The target is a YbhB/YbcL family Raf kinase inhibitor-like protein from Spirochaetota, possibly a single domain of it, and the binder is a nanobody. All structures and outcomes here are computed predictions, plausible but never measured.

Target sequence: MIVSCPAFAHGVIPDRFGKRSKDKLHGMPTRSFAVRIEQAPVETVSYALLFDDPDAAPFCGFPWVHWTVANLTKPVIEEDGSRNNPDFIQGVNSWYEADGSQVPADYSCFGGPAPPKGTHDYRLRVWALDTTLELQPGFALAQLEHAIEGHILATVQLNARYSA

Starting nanobody: QVQLQESGGGLVQAGGSLRLSCTYSGQTSSIFSLGWFRQAPGKERETVATIVIKNGRTQYADAVKGRFTISRDNAKDTVYLEMNSLKPEDTAVYYCASLVRDPTKGFVINWGQGTQVTVSS

Predicted structure:
């Protein structure tokens, strides 16, 4: 399985997807990057995606979840596809605080790189799955991790950096 | 804006204990997490311990696990670092820091002025 992401192609994520973007909701960068999947196993029914920042943990106590996707059935997400009538479901990113002060739907989307200091190494993981998942929009990362167990046909990881 | 004021640094013998305090003020509803960081001469600033405001989740550097404790008093807007079994290697300037939501930049780190901790052998 081959995952192509132009935003990762040069090892540095372009500014239009991160903290220097004009596309923001309350400081969260909202413009998602394109993802293309080729040569998935023939049994593939759907794809899942996780975009996260493990280098955030020294600042916030956990890896920062930037984007989760489930039940992607087409092997393509176009640029800005997170907000433009997605035919897949999305989980909450780590900008969401489950304290009643926020609407989960506003954070069930791509939230781009915005490191407060230094250069962070970001991970994009893509899974090919033998099923669709019984998840609802606004799902948490733990629900995705549990739902994919036993269904993974292939996994690809890409890495790229973004600086404060 | 968030303002941070550290206190409680000083000179202590190896094996001793010290408690650092950090009072935070200003737009404190914007704080996501608080933490203690340290910087020894000629070294980069490193994380010691962090605490997430909403859920109280803590994280510690490996070098301080079991010896240091981060805690928070919500009534006093104060975060503490209890330091036990101190070693000469713990000698550094200790900084309180806040990770704060920013409507333009996403998050920013605000730093205190620092307090010196010196552990003599």
């Amino acid at each position: 399985m081959i995952v192509s992401c132009p935003a990762f192609a040069h090892g540095v994520i372009p500014d239009r997807f991160g903290k220097r973007s004009k596309d923001k909701l309350h400081g969260m960068p909202t413009r998602s990057f394109a993802v293309r999947i080729e040569q998935a196993p023939v049994e593939t029914v759907s794809y899942a995606l996780l975009f996260d920042d493990p280098d955030a943990a020294p600042f916030c106590g956990f890896p920062w979840v930037h984007w989760t996707v489930a039940n992607l059935t087409k092997p393509v997400i176009e640029e800005d596809g997170s907000r433009n009538n997605p035919d897949f479901i999305q989980g909450v990113n780590s900008w969401y605080e489950a304290d009643g002060s926020q609407v989960p739907a506003d954070y069930s989307c791509f939230g781009g790189p915005a490191p407060p200091k230094g250069t962070h190494d970001y991970r994009l993981r893509v899974w090919a799955l033998d099923t669709t998942l019984e998840l609802q929009p606004g799902f948490a990362l733990a629900q995705l991790e549990h739902a994919i167990e036993g269904h993974i046909l292939a996994t690809v990881q890409l890495n790229a950096r973004y600086s404060a | 804006q968030v303002q941070l004021q550290e206190s409680g640094g000083g000179l202590v013998q190896a094996g001793g204990s010290l408690r650092l305090s950090c009072t935070y003020s200003g737009q404190t509803s914007s704080i996501f997490s608080l933490g203690w960081f340290r910087q020894a001469p000629g070294k980069e600033r490193e994380t010691v311990a962090t605490i997430v405001i909403k859920n109280g989740r803590t994280q510690y550097a490996d070098a301080v696990k079991g010896r240091f404790t981060i805690s928070r008093d919500n009534a006093k807007d104060t975060v503490y670092l209890e330091m036990n079994s101190l070693k000469p290697e713990d000698t550094a300037v200790y900084y309180c820091a806040s990770l704060v939501r920013d409507p333009t930049k996403g998050f920013v780190i605000n730093w205190g002025q620092g307090t010196q901790v010196t552990v003599s052998s």

Numbering is sequential along each chain, with no antibody scheme. Residues are the binder's unless labelled as the target's.

In the starting design, Phe32 of CDR1 rests against target Cys60, Phe62, Trp64 and Glu97, while Ser33 and framework Thr47 hydrogen-bond to the backbone of target Phe59 and Pro58, respectively. CDR2 lies along target Gly61 and Phe62, and CDR3 reaches target Phe59, Trp64, Trp95 and Pro116. Lys54 and Arg101 form salt bridges with target Asp99 and Glu97. Each variant is made from, and compared with, the best design so far, called the parent.

## Variant 1

Following p.Asn55Ser/p.Pro103Arg, predicted binding to the target is enhanced. Position 55 in CDR2 makes no stable contact either way, and Arg103 in CDR3 keeps proline's main-chain hydrogen bond to target Gly27, so the contacts leave the gain unexplained. Both substitutions are carried forward.

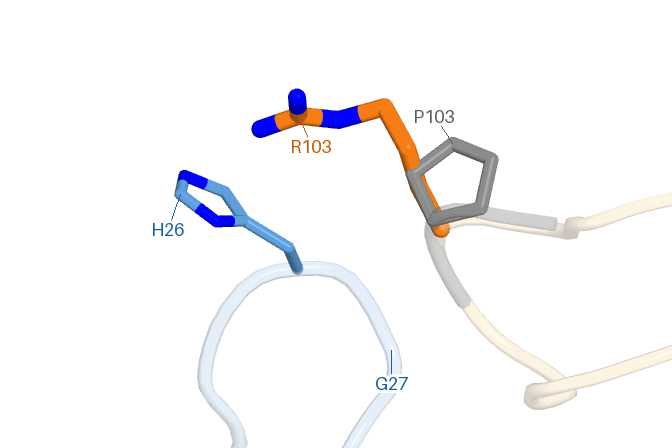
Close-up of p.Pro103Arg, with the old side chain gray, the new one orange, and target His26 and Gly27 blue. Dashes in these pictures mark polar contacts in a single prediction; the text goes by what most predictions agree on, which may be fewer bonds.

## Variant 2

Here p.Asp102Ser/p.Gly106His is examined. Predicted binding is greatly diminished, and the binder cannot be placed reliably. Both original CDR3 residues only graze the target, near its Gly27. They may matter more for loop shape, since glycine allows bends that histidine resists. The parent stays.

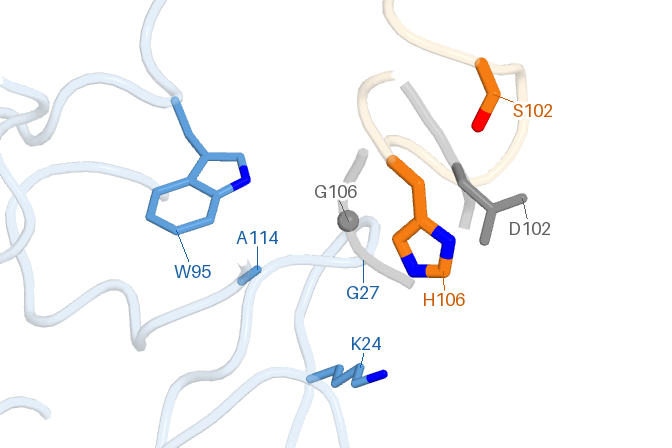
p.Asp102Ser/p.Gly106His with target Lys24, Gly27, Trp95 and Ala114.

## Variant 3

The p.Lys54Ala/p.Arg101Lys variant's engagement with the target likely fades, and its position becomes uncertain. Alanine cannot reproduce the salt bridge from Lys54 to target Asp99. Lysine at 101 keeps the charge but may not match arginine's bonds to both target Glu97 and the target Trp95 backbone. Neither is kept.

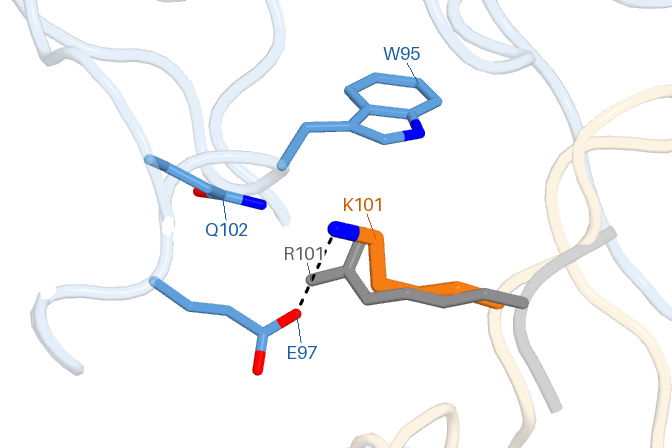
p.Arg101Lys with target Trp95, Glu97 and Gln102.

## Variant 4

What p.Phe32Ile/p.Lys54His produces is weaker predicted binding. Ile32 meets target Ala98 instead of the Cys60, Phe62 and Trp64 cluster, and His54 trades the salt bridge for contact with target Gly100. Ser55 and Arg57 pick up target Glu97, but Arg101 and Arg103 lose their bonds to the target. The new polar contacts apparently do not compensate, and the parent stands.

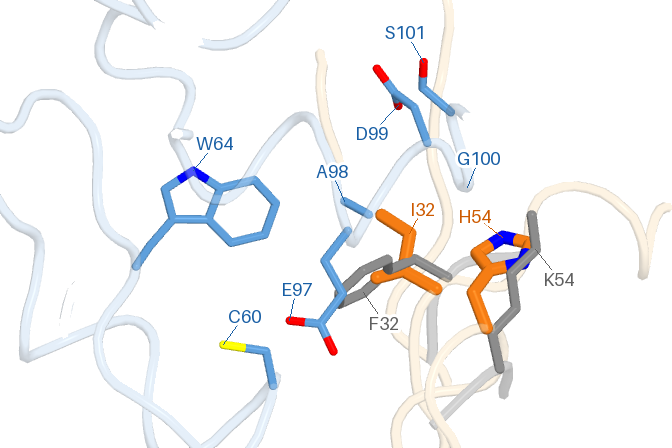
p.Phe32Ile/p.Lys54His with target Cys60, Trp64, Glu97, Ala98, Asp99 and Gly100.

## Variant 5

Consider p.Arg101Ser/p.Arg103Tyr. Relative to the parent, predicted affinity is sharply lowered, with no dependable binding mode. Serine is probably too short to reach target Trp95 and Glu97. Tyrosine could in principle keep the main-chain bond to target Gly27, but it removes another positive charge near an acidic patch. Both are dropped.

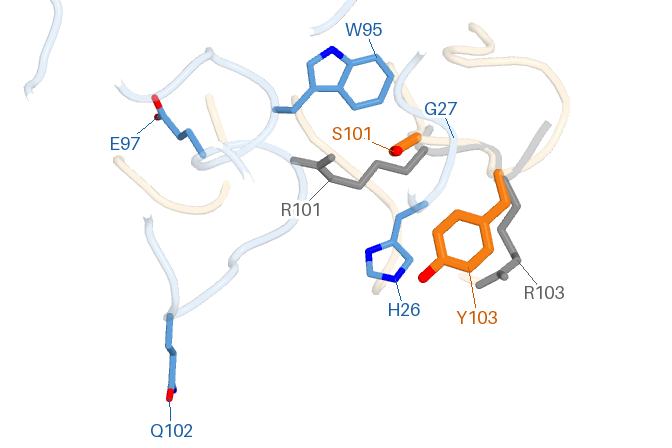
p.Arg101Ser/p.Arg103Tyr with target His26, Gly27, Trp95 and Glu97.

## Variant 6

Following p.Phe32Lys/p.Arg101Lys, modelled binding is much reduced, and the complex is poorly defined. Lys32 puts a charge where a ring lay against target Cys60, Phe62 and Trp64. The fall exceeds that of variant 3, which shares Lys101, hinting that losing Phe32 costs more than losing Lys54. The parent is unchanged.

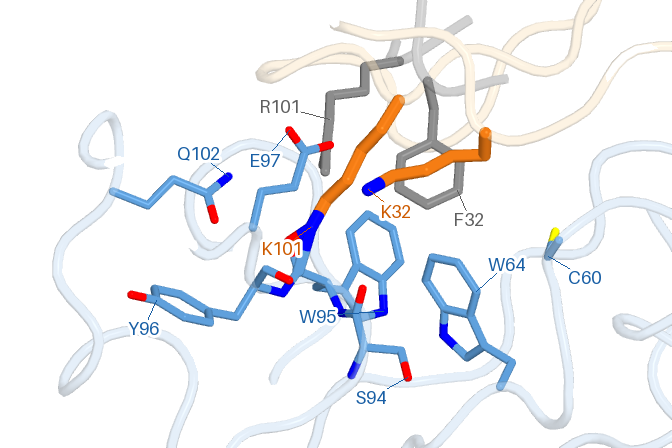
p.Phe32Lys/p.Arg101Lys with target Cys60, Trp64, Trp95 and Glu97.

## Variant 7

Here p.Phe32Leu/p.Thr50Ser is examined. Binding is predicted to drop steeply, leaving no credible placement. Leucine is hydrophobic but lacks a flat face for the target's aromatic cluster. Serine removes a methyl group from Thr50 in CDR2, which lightly brushes target Pro58 through Gly61. Either could be responsible, and neither is retained.

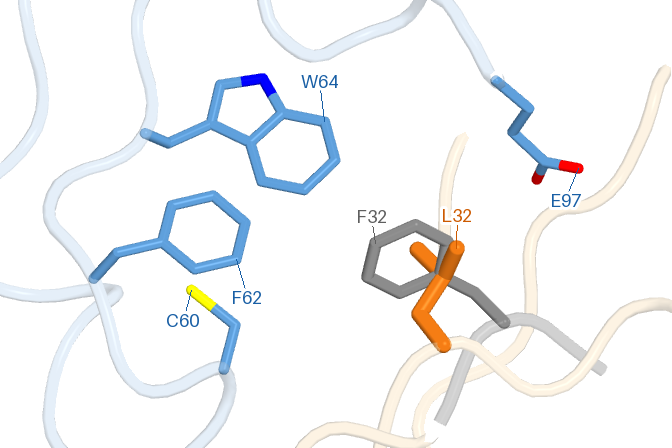
p.Phe32Leu with target Cys60, Phe62, Trp64 and Glu97.

## Variant 8

The p.Arg101Leu/p.Thr104Val variant's engagement likely fades severely, and its orientation is unresolved. Leucine cannot make arginine's bonds to target Trp95 and Glu97. Valine keeps threonine's shape without its hydroxyl, at a CDR3 position that hydrogen-bonds to target Lys24 through backbone. The parent remains.

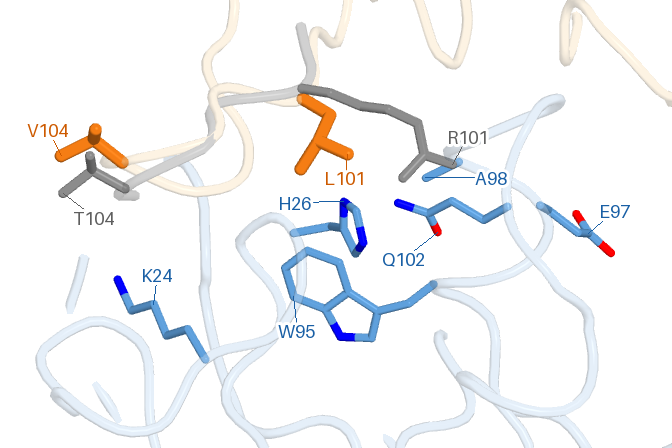
p.Arg101Leu/p.Thr104Val with target Lys24, Trp95 and Glu97.

## Variant 9

What p.Lys105Leu/p.Ile109Gly produces is far weaker predicted binding, without a settled arrangement. In the parent's CDR3, Lys105 touches target Lys19, and Ile109 lies against target Phe59 and Pro116. Glycine would remove that nonpolar contact and could loosen the loop. The pair is discarded.

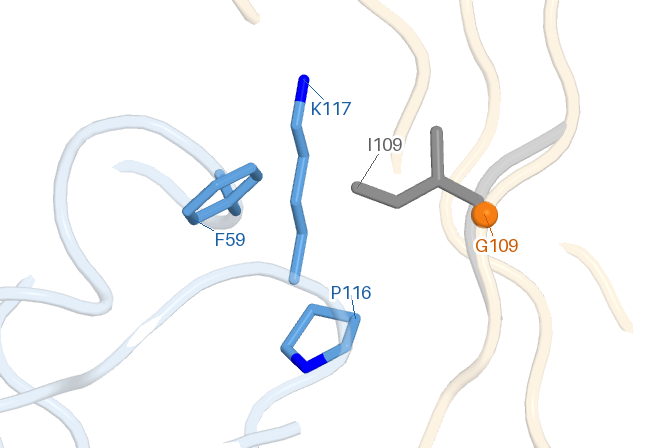
p.Ile109Gly, laid onto the parent's pose, with target Phe59, Pro116 and Lys117.

## Variant 10

Consider p.Leu34Val/p.Arg101Phe/p.Ile109Val. Predicted affinity is raised, and the binder shifts on the target. Phe101 gives up arginine's polar bonds and lies against target Trp95, Ala98 and Asp99, suggesting that a large flat group serves here even without charge. Val109 still touches target Phe59 and Pro116, while position 34 in CDR1 stays out of steady contact.

Arg57 now forms the salt bridge to target Glu97, and Phe32 extends to target Ala98. Thr47 loses its hydrogen bond, and Lys54 no longer rests on the acidic residues. No substitution can be credited alone, and all three enter the parent.

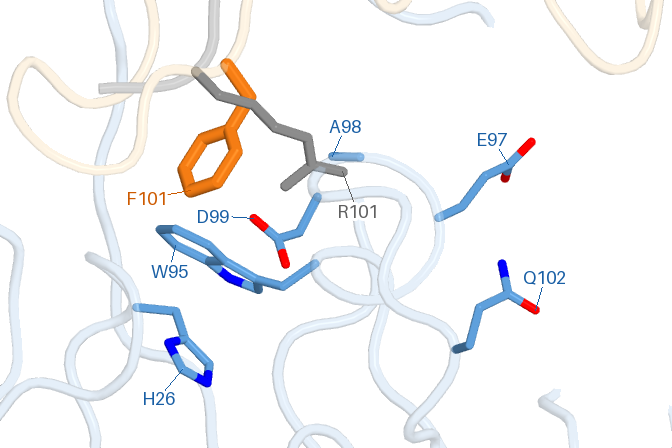
p.Arg101Phe with target Trp95, Glu97, Ala98 and Asp99.

## Variant 11

Following p.Ser55Phe/p.Leu99Asn/p.Arg103Gln, predicted binding is strongly reduced, and no reliable complex emerges. In this parent, Arg103 hydrogen-bonds to target His26 and pairs with target Asp99, a salt bridge glutamine cannot make. Asn99 puts a polar amide where CDR3's leucine met target Phe59 and Cys60, and Phe55 adds bulk near target Glu97. None is kept.

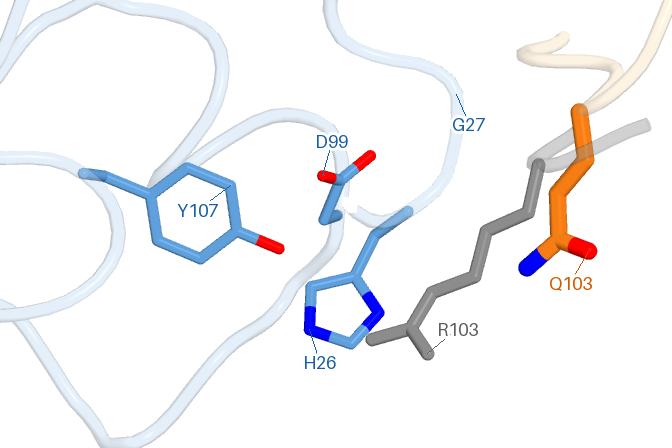
p.Arg103Gln with target His26, Gly27, Asp99 and Tyr107.

## Variant 12

Here p.Thr50Lys/p.Phe101Pro/p.Phe107Asn is examined. Modelled binding is greatly diminished, and the binder's location is uncertain. Both rings beside target Trp95 disappear, including Phe107, which also covered target Trp64, Ala114 and Pro116. Long, charged lysine is probably a poor substitute for Thr50, now hydrogen-bonded to the target Pro58 backbone. The parent stands.

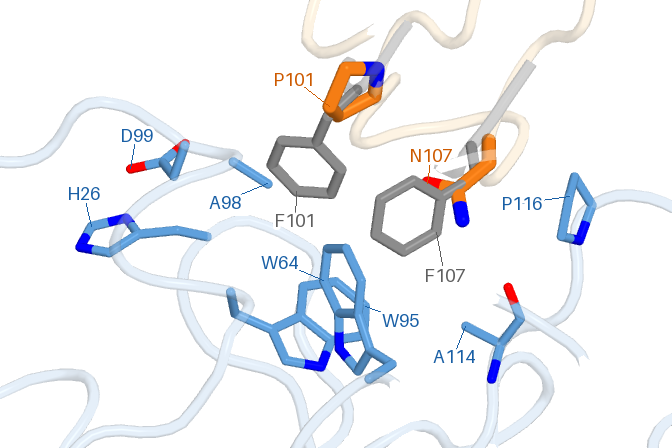
p.Phe101Pro/p.Phe107Asn, laid onto the parent's pose, with target Trp64, Trp95, Ala98 and Pro116.

## Variant 13

The p.Thr50Asp/p.Arg57Met variant's engagement likely fades drastically, with no trustworthy placement. Asp50 would bring a negative charge close to the backbone carbonyl of target Pro58. Methionine might still lie along target Phe62, but cannot replace Arg57's salt bridge to target Glu97. Both are dropped.

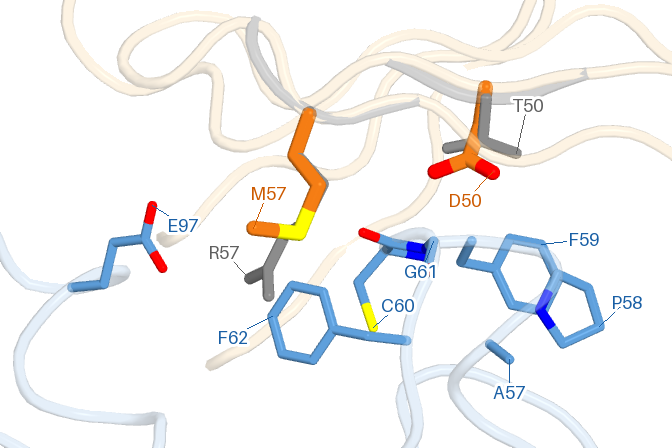
p.Thr50Asp/p.Arg57Met, laid onto the parent's pose, with target Pro58, Cys60, Phe62 and Glu97.

## Variant 14

What p.Thr50Leu/p.Gln59His/p.Leu99Lys produces is much weaker predicted binding and an ill-defined complex. All three positions face target Phe59 through Gly61. Leu50 adds bulk and loses the hydroxyl, His59 sets a ring where CDR2's flexible glutamine met target Gly61, and Lys99 brings charge to a nonpolar contact. Their shares cannot be separated, and the parent stays.

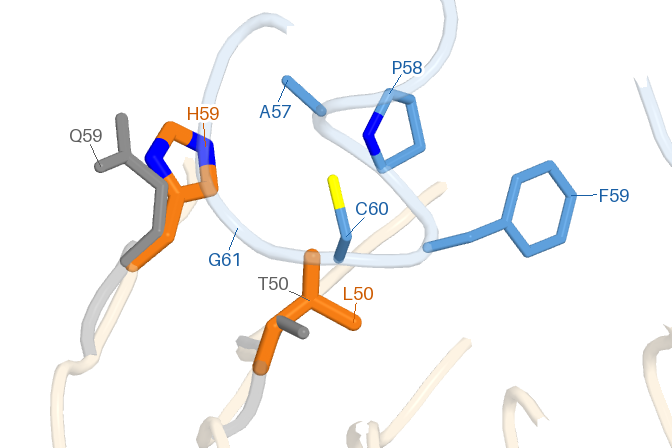
p.Thr50Leu/p.Gln59His, laid onto the parent's pose, with target Pro58, Phe59, Cys60 and Gly61.

## Variant 15

Consider p.Phe107Met/p.Val108Thr. Predicted affinity is raised substantially. Met107 keeps contact with target Trp64 and Pro116 but lets go of target Trp95 and Ala114, and position 108 only skims target Pro116 either way.

Elsewhere, Thr47 regains its hydrogen bond to target Pro58, Ser33 meets target Cys60, and Thr50 exchanges target Gly61 for target Phe59. Flexible methionine may let the binder seat better on this helical stretch, though its effect is not isolated from Thr108. Both are carried forward.

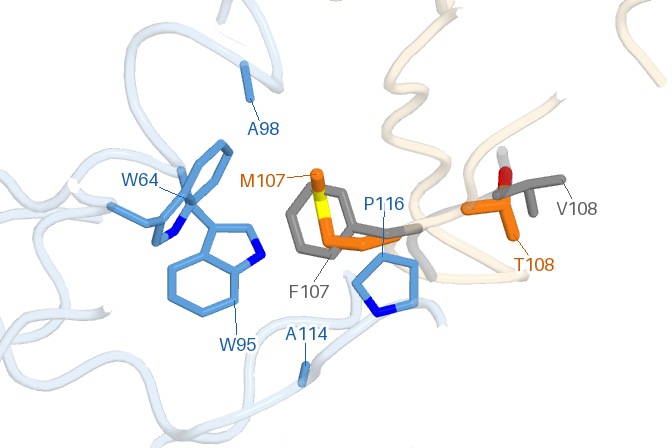
p.Phe107Met/p.Val108Thr with target Trp64, Trp95, Ala114 and Pro116.

## Variant 16

Following p.Phe101Leu/p.Met107Phe, predicted binding is heavily reduced, and the binder finds no clear position. Restoring Phe107 beside target Trp64 and Pro116 may undo the previous gain, but earlier parents docked with that ring. Suspicion therefore also falls on Leu101, which offers target Trp95 and Ala98 less surface and also appeared in variant 8. The parent is retained.

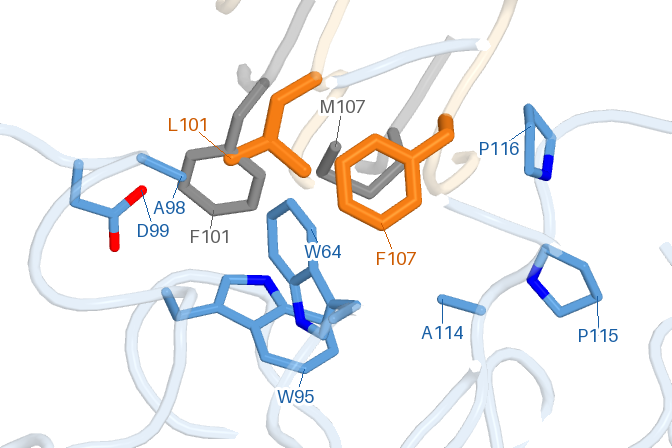
p.Phe101Leu/p.Met107Phe with target Trp64, Trp95, Ala98, Asp99 and Pro116.

## Variant 17

Here p.Thr50Ala/p.Leu99Phe is examined. Predicted binding is greatly diminished, and the binder moves. Phe99 spreads from target Phe59 onto Cys60 and Gly61, while Ala50 slides to target Gly61 and Phe62. Ser33's backbone partner switches from target Phe59 to Cys60, Val52 meets target Phe62, and Phe32 loses target Cys60 and Trp64. The larger ring and smaller neighbour seem to push the interface out of register. Neither is kept.

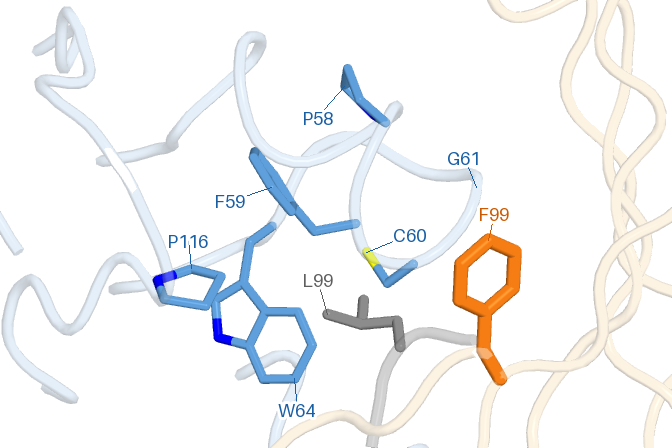
p.Leu99Phe with target Phe59, Cys60, Gly61 and Trp64.

## What the target wants

The best design is variant 15, p.Leu34Val/p.Asn55Ser/p.Arg101Phe/p.Pro103Arg/p.Phe107Met/p.Val108Thr/p.Ile109Val relative to the start. It is predicted to bind far better than the starting nanobody, through a confidently modelled interface.

Final sequence: QVQLQESGGGLVQAGGSLRLSCTYSGQTSSIFSVGWFRQAPGKERETVATIVIKSGRTQYADAVKGRFTISRDNAKDTVYLEMNSLKPEDTAVYYCASLVFDRTKGMTVNWGQGTQVTVSS

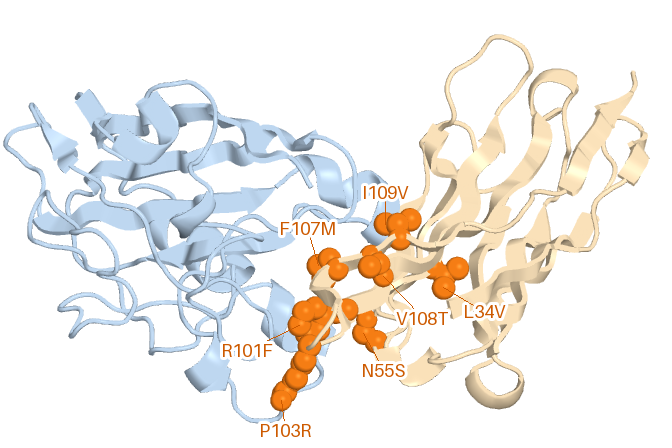
The final complex, target pale blue and binder pale orange, with side chains that differ from the start as orange spheres.

The predictions favor a largely nonpolar cradle for target Pro58, Phe59 and Cys60, built from Leu99, Val109, compact Thr50 and framework Phe37 and Trp111, with Ser33 and Thr47 hydrogen-bonding to the target backbone. They favor aromatic rings at 32, against target Cys60, Phe62 and Trp64, and at 101, against target Trp95 and Ala98. Position 107 appears to suit a flexible hydrophobic chain touching target Trp64 and Pro116. Arginines at 57 and 103 complement target Glu97 and Asp99.

Because substitutions always came in groups, the cautions are inferences. The predictions argue against aliphatic replacements for the rings at 32 and 101, charge or altered size at 50, polar or bulkier residues at 99, a small polar residue at 107, glycine at 109, and disturbing Asp102 and Gly106 together.